Minibinder variants against a C2 domain-containing protein

The target was a C2 domain-containing protein from Mesangiospermae, possibly a single domain of it.

Target sequence: MEHLHGLLRIHVHRGVNLAKRDVLSSDPYVIVRMGKQKLKTRVVNKNVNPEWNEDLTLSVDDTNLPVKIFVYDRDTFSLDDKMGDAEFQIGPFVEALRMELNGLPSGTIITRVQPNRENCLAEESCIIWTEGKVVQNLVLRLQKCREW

Starting binder sequence: GYNEPNSKNLEATLYGKYFRIAKKKFPKLYKKLLKALEKGDQKAINKAIAEIEKAVKEEEKKEAQ

Every structure and binding effect described here was predicted by computation, not measured.

1. The first round made the edit Y15I in the binder's strand. Y15 had a backbone hydrogen bond with target L7, lay against L7 and K133, and hydrogen-bonded to R9. The variant scored below its parent, the starting design, and was dropped. It could not be placed reliably on the target, so its contacts were unknown. Isoleucine may have lacked the reach and polar tip that suited tyrosine to those long, basic side chains.

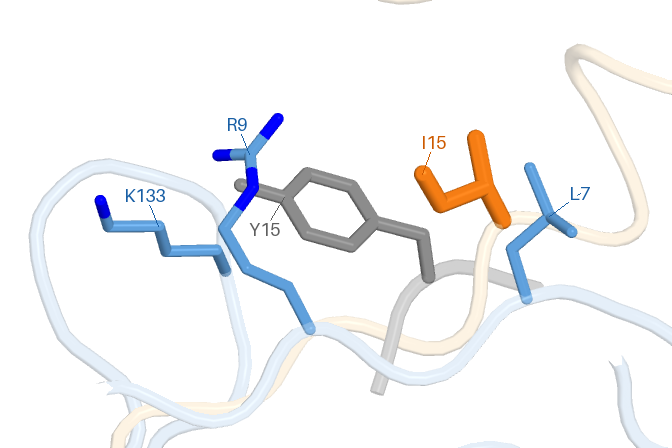
Binder edit Y15I beside target L7, R9 and K133, with the old side chain in gray, the new one in orange and target residues in blue. Throughout, dashed lines are the polar contacts of just the one model drawn; the description keeps to bonds found in a majority of the models.

2. L10M changed a strand leucine that sat among target V12, I69, L138 and L140. Predicted binding was about the same, and the parent stayed. Methionine kept the backbone bond with target L138 and touched I10, V12 and I69, suggesting that this hydrophobic patch accepted either flexible or branched chains of similar size.

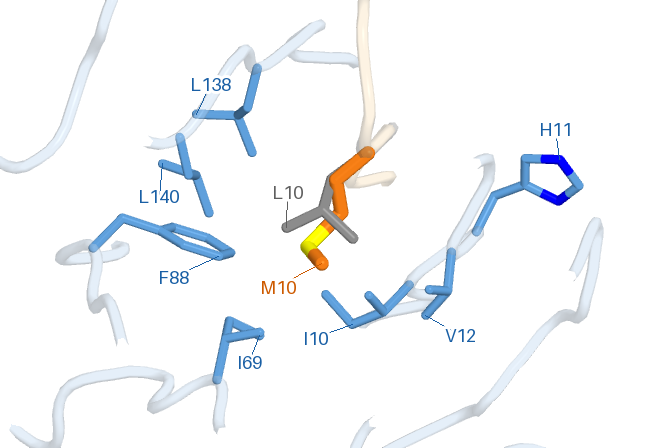
Binder edit L10M among target I10, V12, I69, L138 and L140.

3. S7P replaced a serine at the start of the binder's strand that only grazed target R14 and V139. It scored level with the parent and was not kept. Proline rested against target R14, and binder N9 picked up target V139, but these contacts apparently added little.

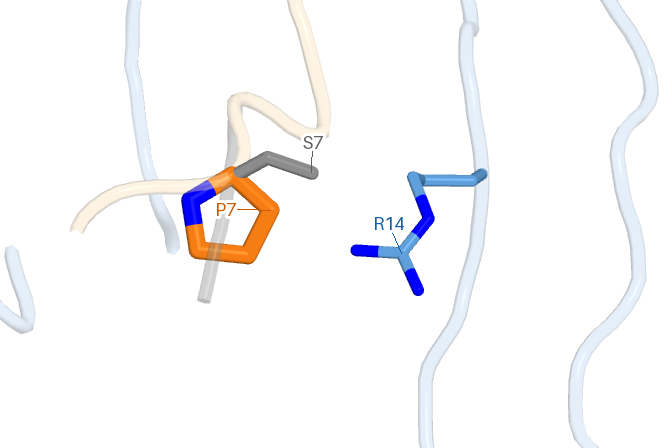
Binder edit S7P next to target R14.

4. In the binder's third helix, I45F altered a residue that leaned on target T57. The variant was predicted to bind more weakly and was set aside. No dependable model of the complex emerged, so crowding by the larger ring was only a possible explanation.

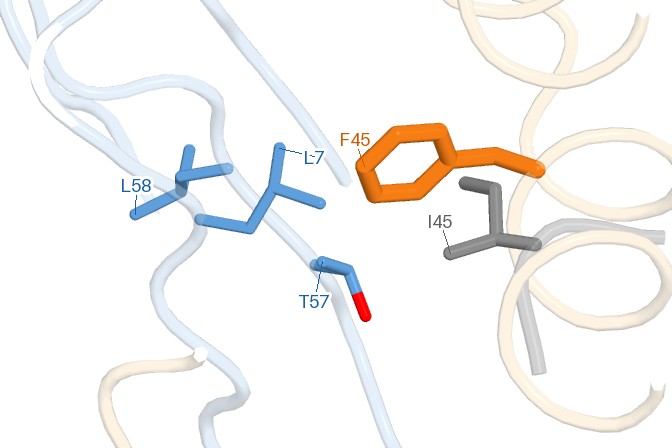
Binder edit I45F near target L7, T57 and L58.

5. K8A shortened a strand lysine that had only marginal contact with target R14, L138 and V139. This design was predicted to bind more tightly and became the parent. A8 formed a backbone hydrogen bond with target L140. Binder N9 gained target V139, while binder L10 traded its packing against target L138 for I10. Removing a long, positive side chain near target R14 may have let the strand settle into closer backbone pairing.

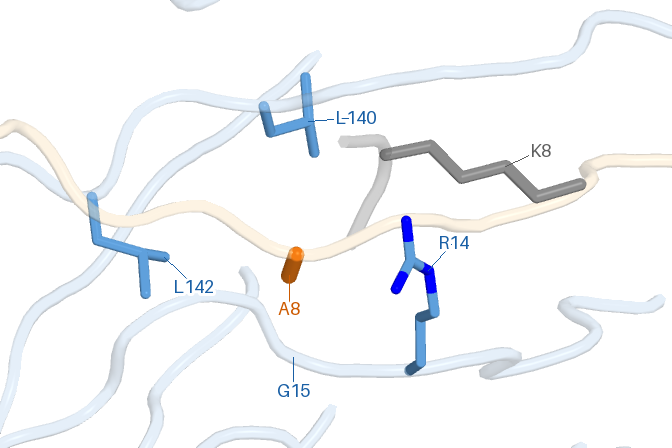
Binder edit K8A near target R14, G15, L140 and L142, with the old binder laid onto the new pose.

6. K17Y, in the binder's first helix, replaced a lysine that brushed target G132. The edit made no clear difference in silico, so the parent kept K17. Tyrosine made equally faint contact with G132, which probably explained the tie. Elsewhere, binder Q42 gained a contact with target D55 and a hydrogen bond to T57.

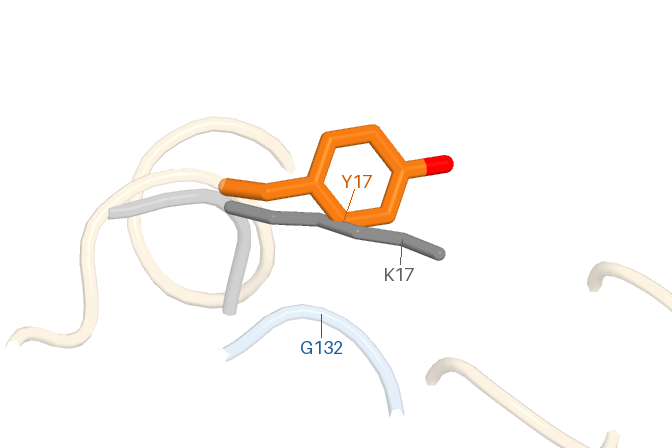
Binder edit K17Y beside target G132.

7. This round paired A8T in the strand with N46V in the third helix. A8 had its backbone bond with target L140, and N46 hydrogen-bonded to target T57. The pair underperformed the parent in silico and was discarded. T8 kept the backbone bond and touched target L142, whereas V46 had no lasting contact. The lost polar bond, the branched side chain at position 8, or both could have been responsible.

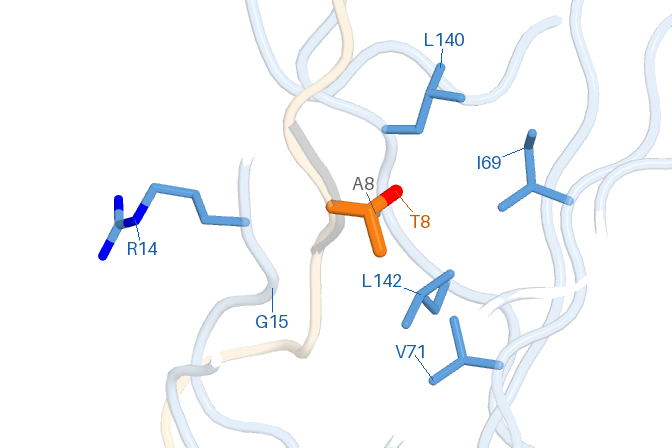
Binder edit A8T near target R14, G15, L140 and L142.

8. A8P changed the same alanine, backbone-paired with target L140, on its own. It was predicted to destabilize the complex, and A8 stayed. Proline retained the bond and added contacts with target L140 and L142, so lost contacts did not explain the result. Since alanine also outranked lysine, the position seemed to favor a small residue that left the backbone free to adopt strand geometry.

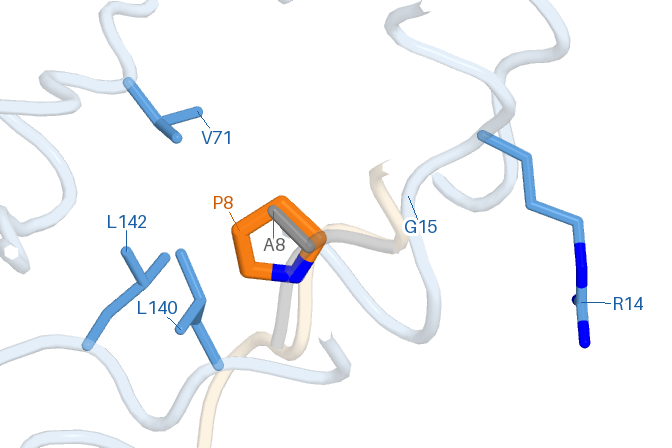
Binder edit A8P near target R14, V71, L140 and L142.

9. A50D put an acid on the third helix, where alanine had made no consistent contact with the target. The variant scored above the parent and replaced it. D50 formed a salt bridge with target R9. Binder N46 gained a backbone hydrogen bond to R9 as binder Y15 lost its bond to that arginine, and binder E53 settled against target K133. Pairing opposite charges at a previously unused position was the likely benefit.

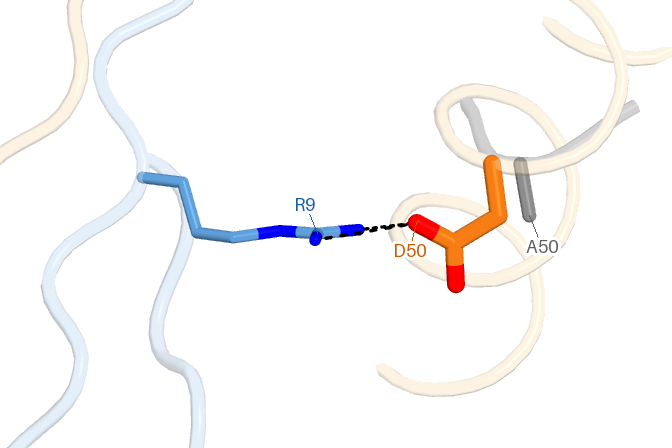
Binder edit A50D beside target R9.

10. L14F enlarged a strand residue nestled among target L8, F93, V94 and L97. Predicted binding hardly moved, and the parent was unchanged. Phenylalanine kept the backbone bond with target V134 and reached G6, L7 and V60, but no longer touched V94. Binder F19 also came off target L7, so gains and losses may have cancelled.

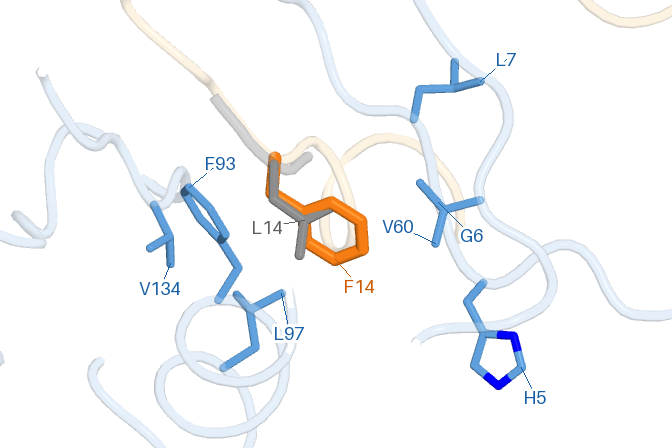
Binder edit L14F among target G6, L7, V60, F93 and L97.

11. L14F and K17Y were then made together. In the parent, L14 occupied the hydrophobic pocket around target F93, and K17 hydrogen-bonded to target N102. The combination was predicted to bind better, and both edits joined K8A and A50D in the new parent. F14 kept all of leucine's partners and added target H5, G6, L7 and V60, while Y17 lay against target N102 and G132. Binder Y15 regained its bond to target R9 and binder Y18 met target E131, though binder F19 again lost target L7. Each edit had been neutral alone (K17Y on an earlier parent), so the two rings may have helped seat each other.

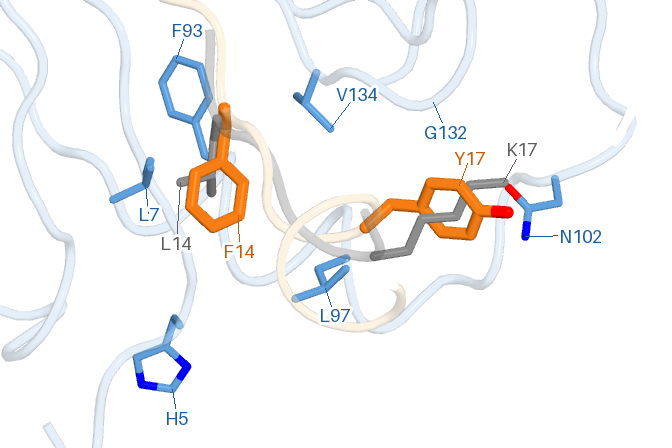
Binder edits L14F and K17Y with target H5, L7, F93, L97, N102 and G132.

12. N9Q in the strand was combined with D50A in the third helix. N9 touched target H13 and R14 and paired with their backbones, and D50 held the salt bridge to target R9. Binding was predicted to be weaker, so neither edit was kept. Q9 preserved asparagine's contacts and added target V139, but A50 lost the bridge, and binder N46 lost its backbone bond to R9. Given round 9, removing the acid was the likelier cause, although N9Q was not tested alone.

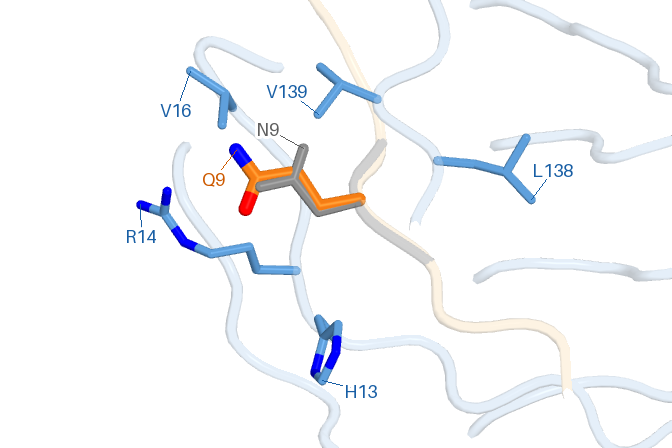
Binder edit N9Q near target H13, R14 and V139.

13. E11R and A12G changed neighboring strand residues. E11 touched target V135 and N137, and A12 faced target F88 and F93. The variant scored about the same as the parent and was not adopted. R11 added packing against target H11, G12 lost the aromatic contacts, and the backbone bonds to target H11 and Q136 survived. Backbone pairing may have mattered more than side chains here, or the edits may have offset each other.

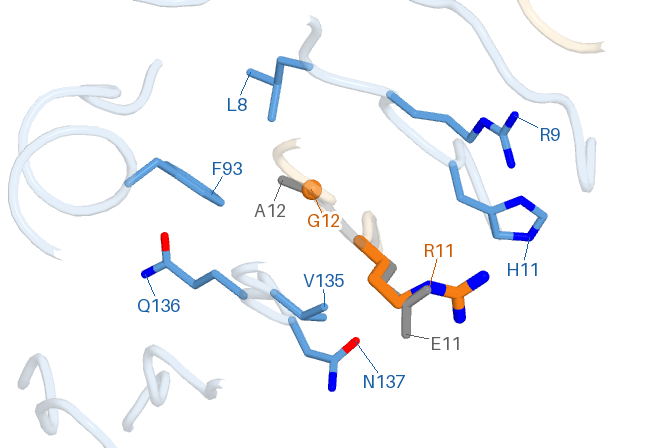
Binder edits E11R and A12G with target H11, F93, V135, Q136 and N137.

14. S7I replaced the strand serine, which in this parent had a backbone hydrogen bond with target V16. The complex was predicted to be about as stable as before, and S7 remained. Isoleucine kept the bond and contacted target V16, V139 and R141, while binder E11 lost target N137. As with proline, extra nonpolar contact here seemed to bring little.

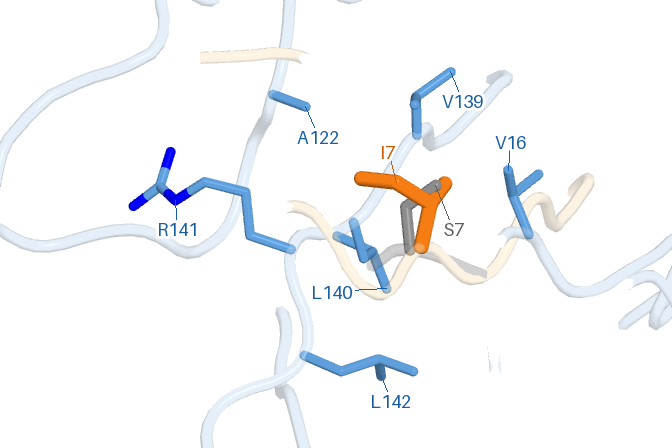
Binder edit S7I near target V16, V139 and R141.

15. Y17F removed the hydroxyl from the first-helix tyrosine that lay against target N102 and G132. The variant was predicted to bind far worse and was rejected. The binder shifted on the target, bringing F17 against target L7, R9 and K133 and binder Y2 against target P115, N116 and R117. Binder N6 and S7 lost their backbone bonds with target L142 and V16. Both lysine and tyrosine had supported the earlier pose, so a polar tip may have mattered, though the local contacts did not explain so large a change.

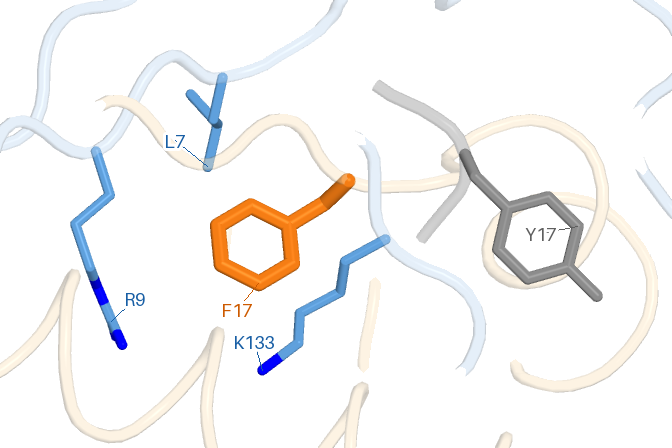
Binder edit Y17F with target L7, R9 and K133, the old binder superimposed on the new pose.

16. In the second helix, L37N swapped a leucine resting on target L7 for a polar residue of similar size. It underperformed in silico, and the parent stood. Asparagine only skimmed target L4, L7 and S59, probably leaving the nonpolar L7 side chain less well covered.

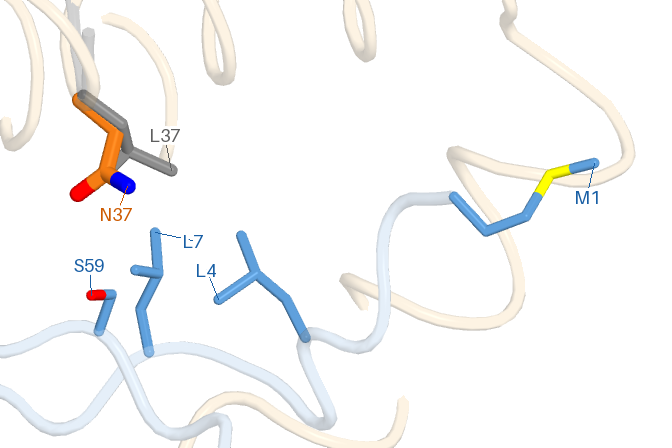
Binder edit L37N near target M1, L4, L7 and S59.

17. I45V trimmed the third-helix isoleucine that contacted target T57. It was predicted to bind about as well as the parent and was not carried forward. Valine still reached T57. Together with round 4, this suggested room for a modest aliphatic side chain but not for a bulky ring.

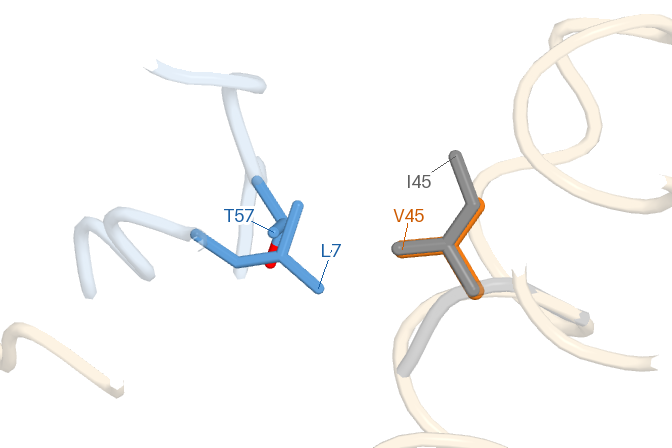
Binder edit I45V beside target L7 and T57.

18. N3S in the binder's opening loop came with Y18F in the first helix. N3 scarcely reached target K144, whereas Y18 hydrogen-bonded to the backbone of target E131 and lay along E131, G132 and K133. The pair scored below the parent and was dropped. Neither new residue held a stable contact. Binder N46 gained packing against target R9, but binder Y15 lost its bond to R9, and binder E11 and F14 lost target N137 and H5, respectively. The hydroxyl of Y18 plausibly anchored its ring to the target loop, although N3S could not be excluded as a cause.

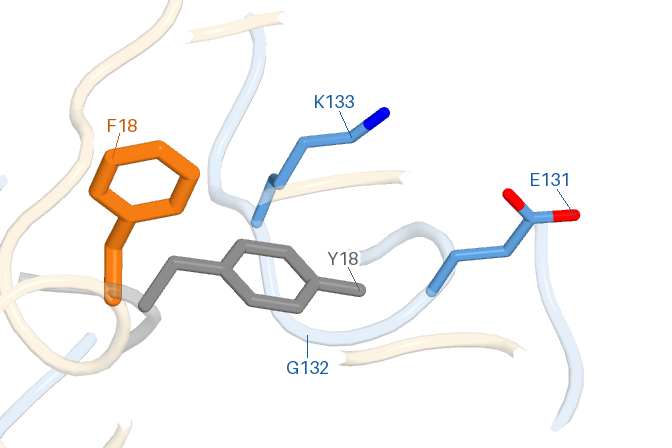
Binder edit Y18F beside target E131, G132 and K133.

19. Y15G removed the strand side chain that hydrogen-bonded to target R9 and lay against R9 and K133. The variant scored far below the parent, which was retained. The backbone of G15 bonded with target R9 instead of L7, suggesting that the strand had slipped out of register. Binder E11, A12 and T13 lost target N137, F88 and V135, respectively, while binder N9 gained target V139. With isoleucine also disfavored here, the tyrosine seemed to help hold the strand in place.

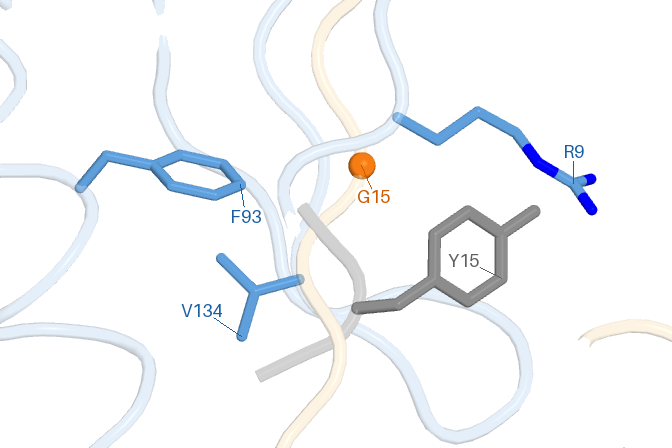
Binder edit Y15G with target R9, F93 and V134, the old binder overlaid on the new pose.

The best design came from round 11 and carried K8A, L14F, K17Y and A50D. It scored far above the starting design, and its interface was predicted with confidence.

Final binder sequence: GYNEPNSANLEATFYGYYFRIAKKKFPKLYKKLLKALEKGDQKAINKAIDEIEKAVKEEEKKEAQ

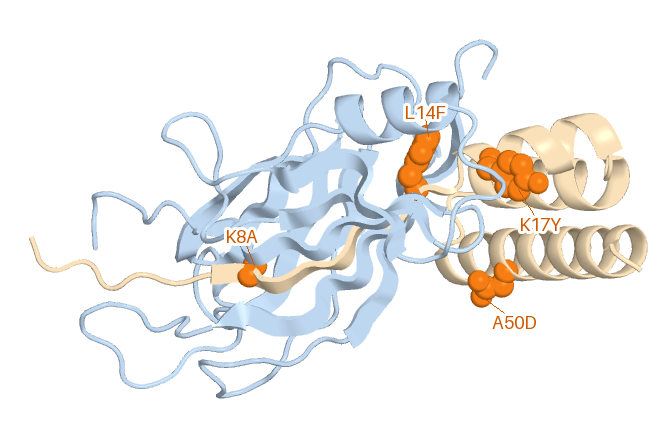
The whole final complex, with the target in pale blue, the binder in pale orange and side chains that differ from the start as orange spheres.

The predictions favored a binder whose residues 6 to 15 paired through their backbone with two stretches of the target, L7 to V16 on one side and V134 to L142 on the other. Along this segment, they preferred a small alanine at position 8, leucine or methionine at 10, and tyrosine at 15 against target R9 and K133. A large hydrophobic residue at binder position 14 filled the pocket lined by target L8, F93, V94 and L97, with phenylalanine coming out ahead only alongside binder Y17.

On the helices, the predictions favored polar-tipped rings at binder positions 17 and 18, facing target N102 and the E131 loop. They also favored an acid at binder position 50 opposite target R9, accompanied in the best model by hydrogen bonds from binder N46 and a salt bridge from binder E53 to target K133. Aliphatic residues suited binder position 37 over target L7 and position 45 against target T57.

The changes to avoid, as predicted, were lysine or proline at binder position 8, isoleucine or glycine at 15, phenylalanine at 17 or 45, and asparagine at 37. Losing binder Y18 or N46 was also suspect, though each was changed only alongside another edit. Added contact alone, as at binder position 7, did not improve predicted binding.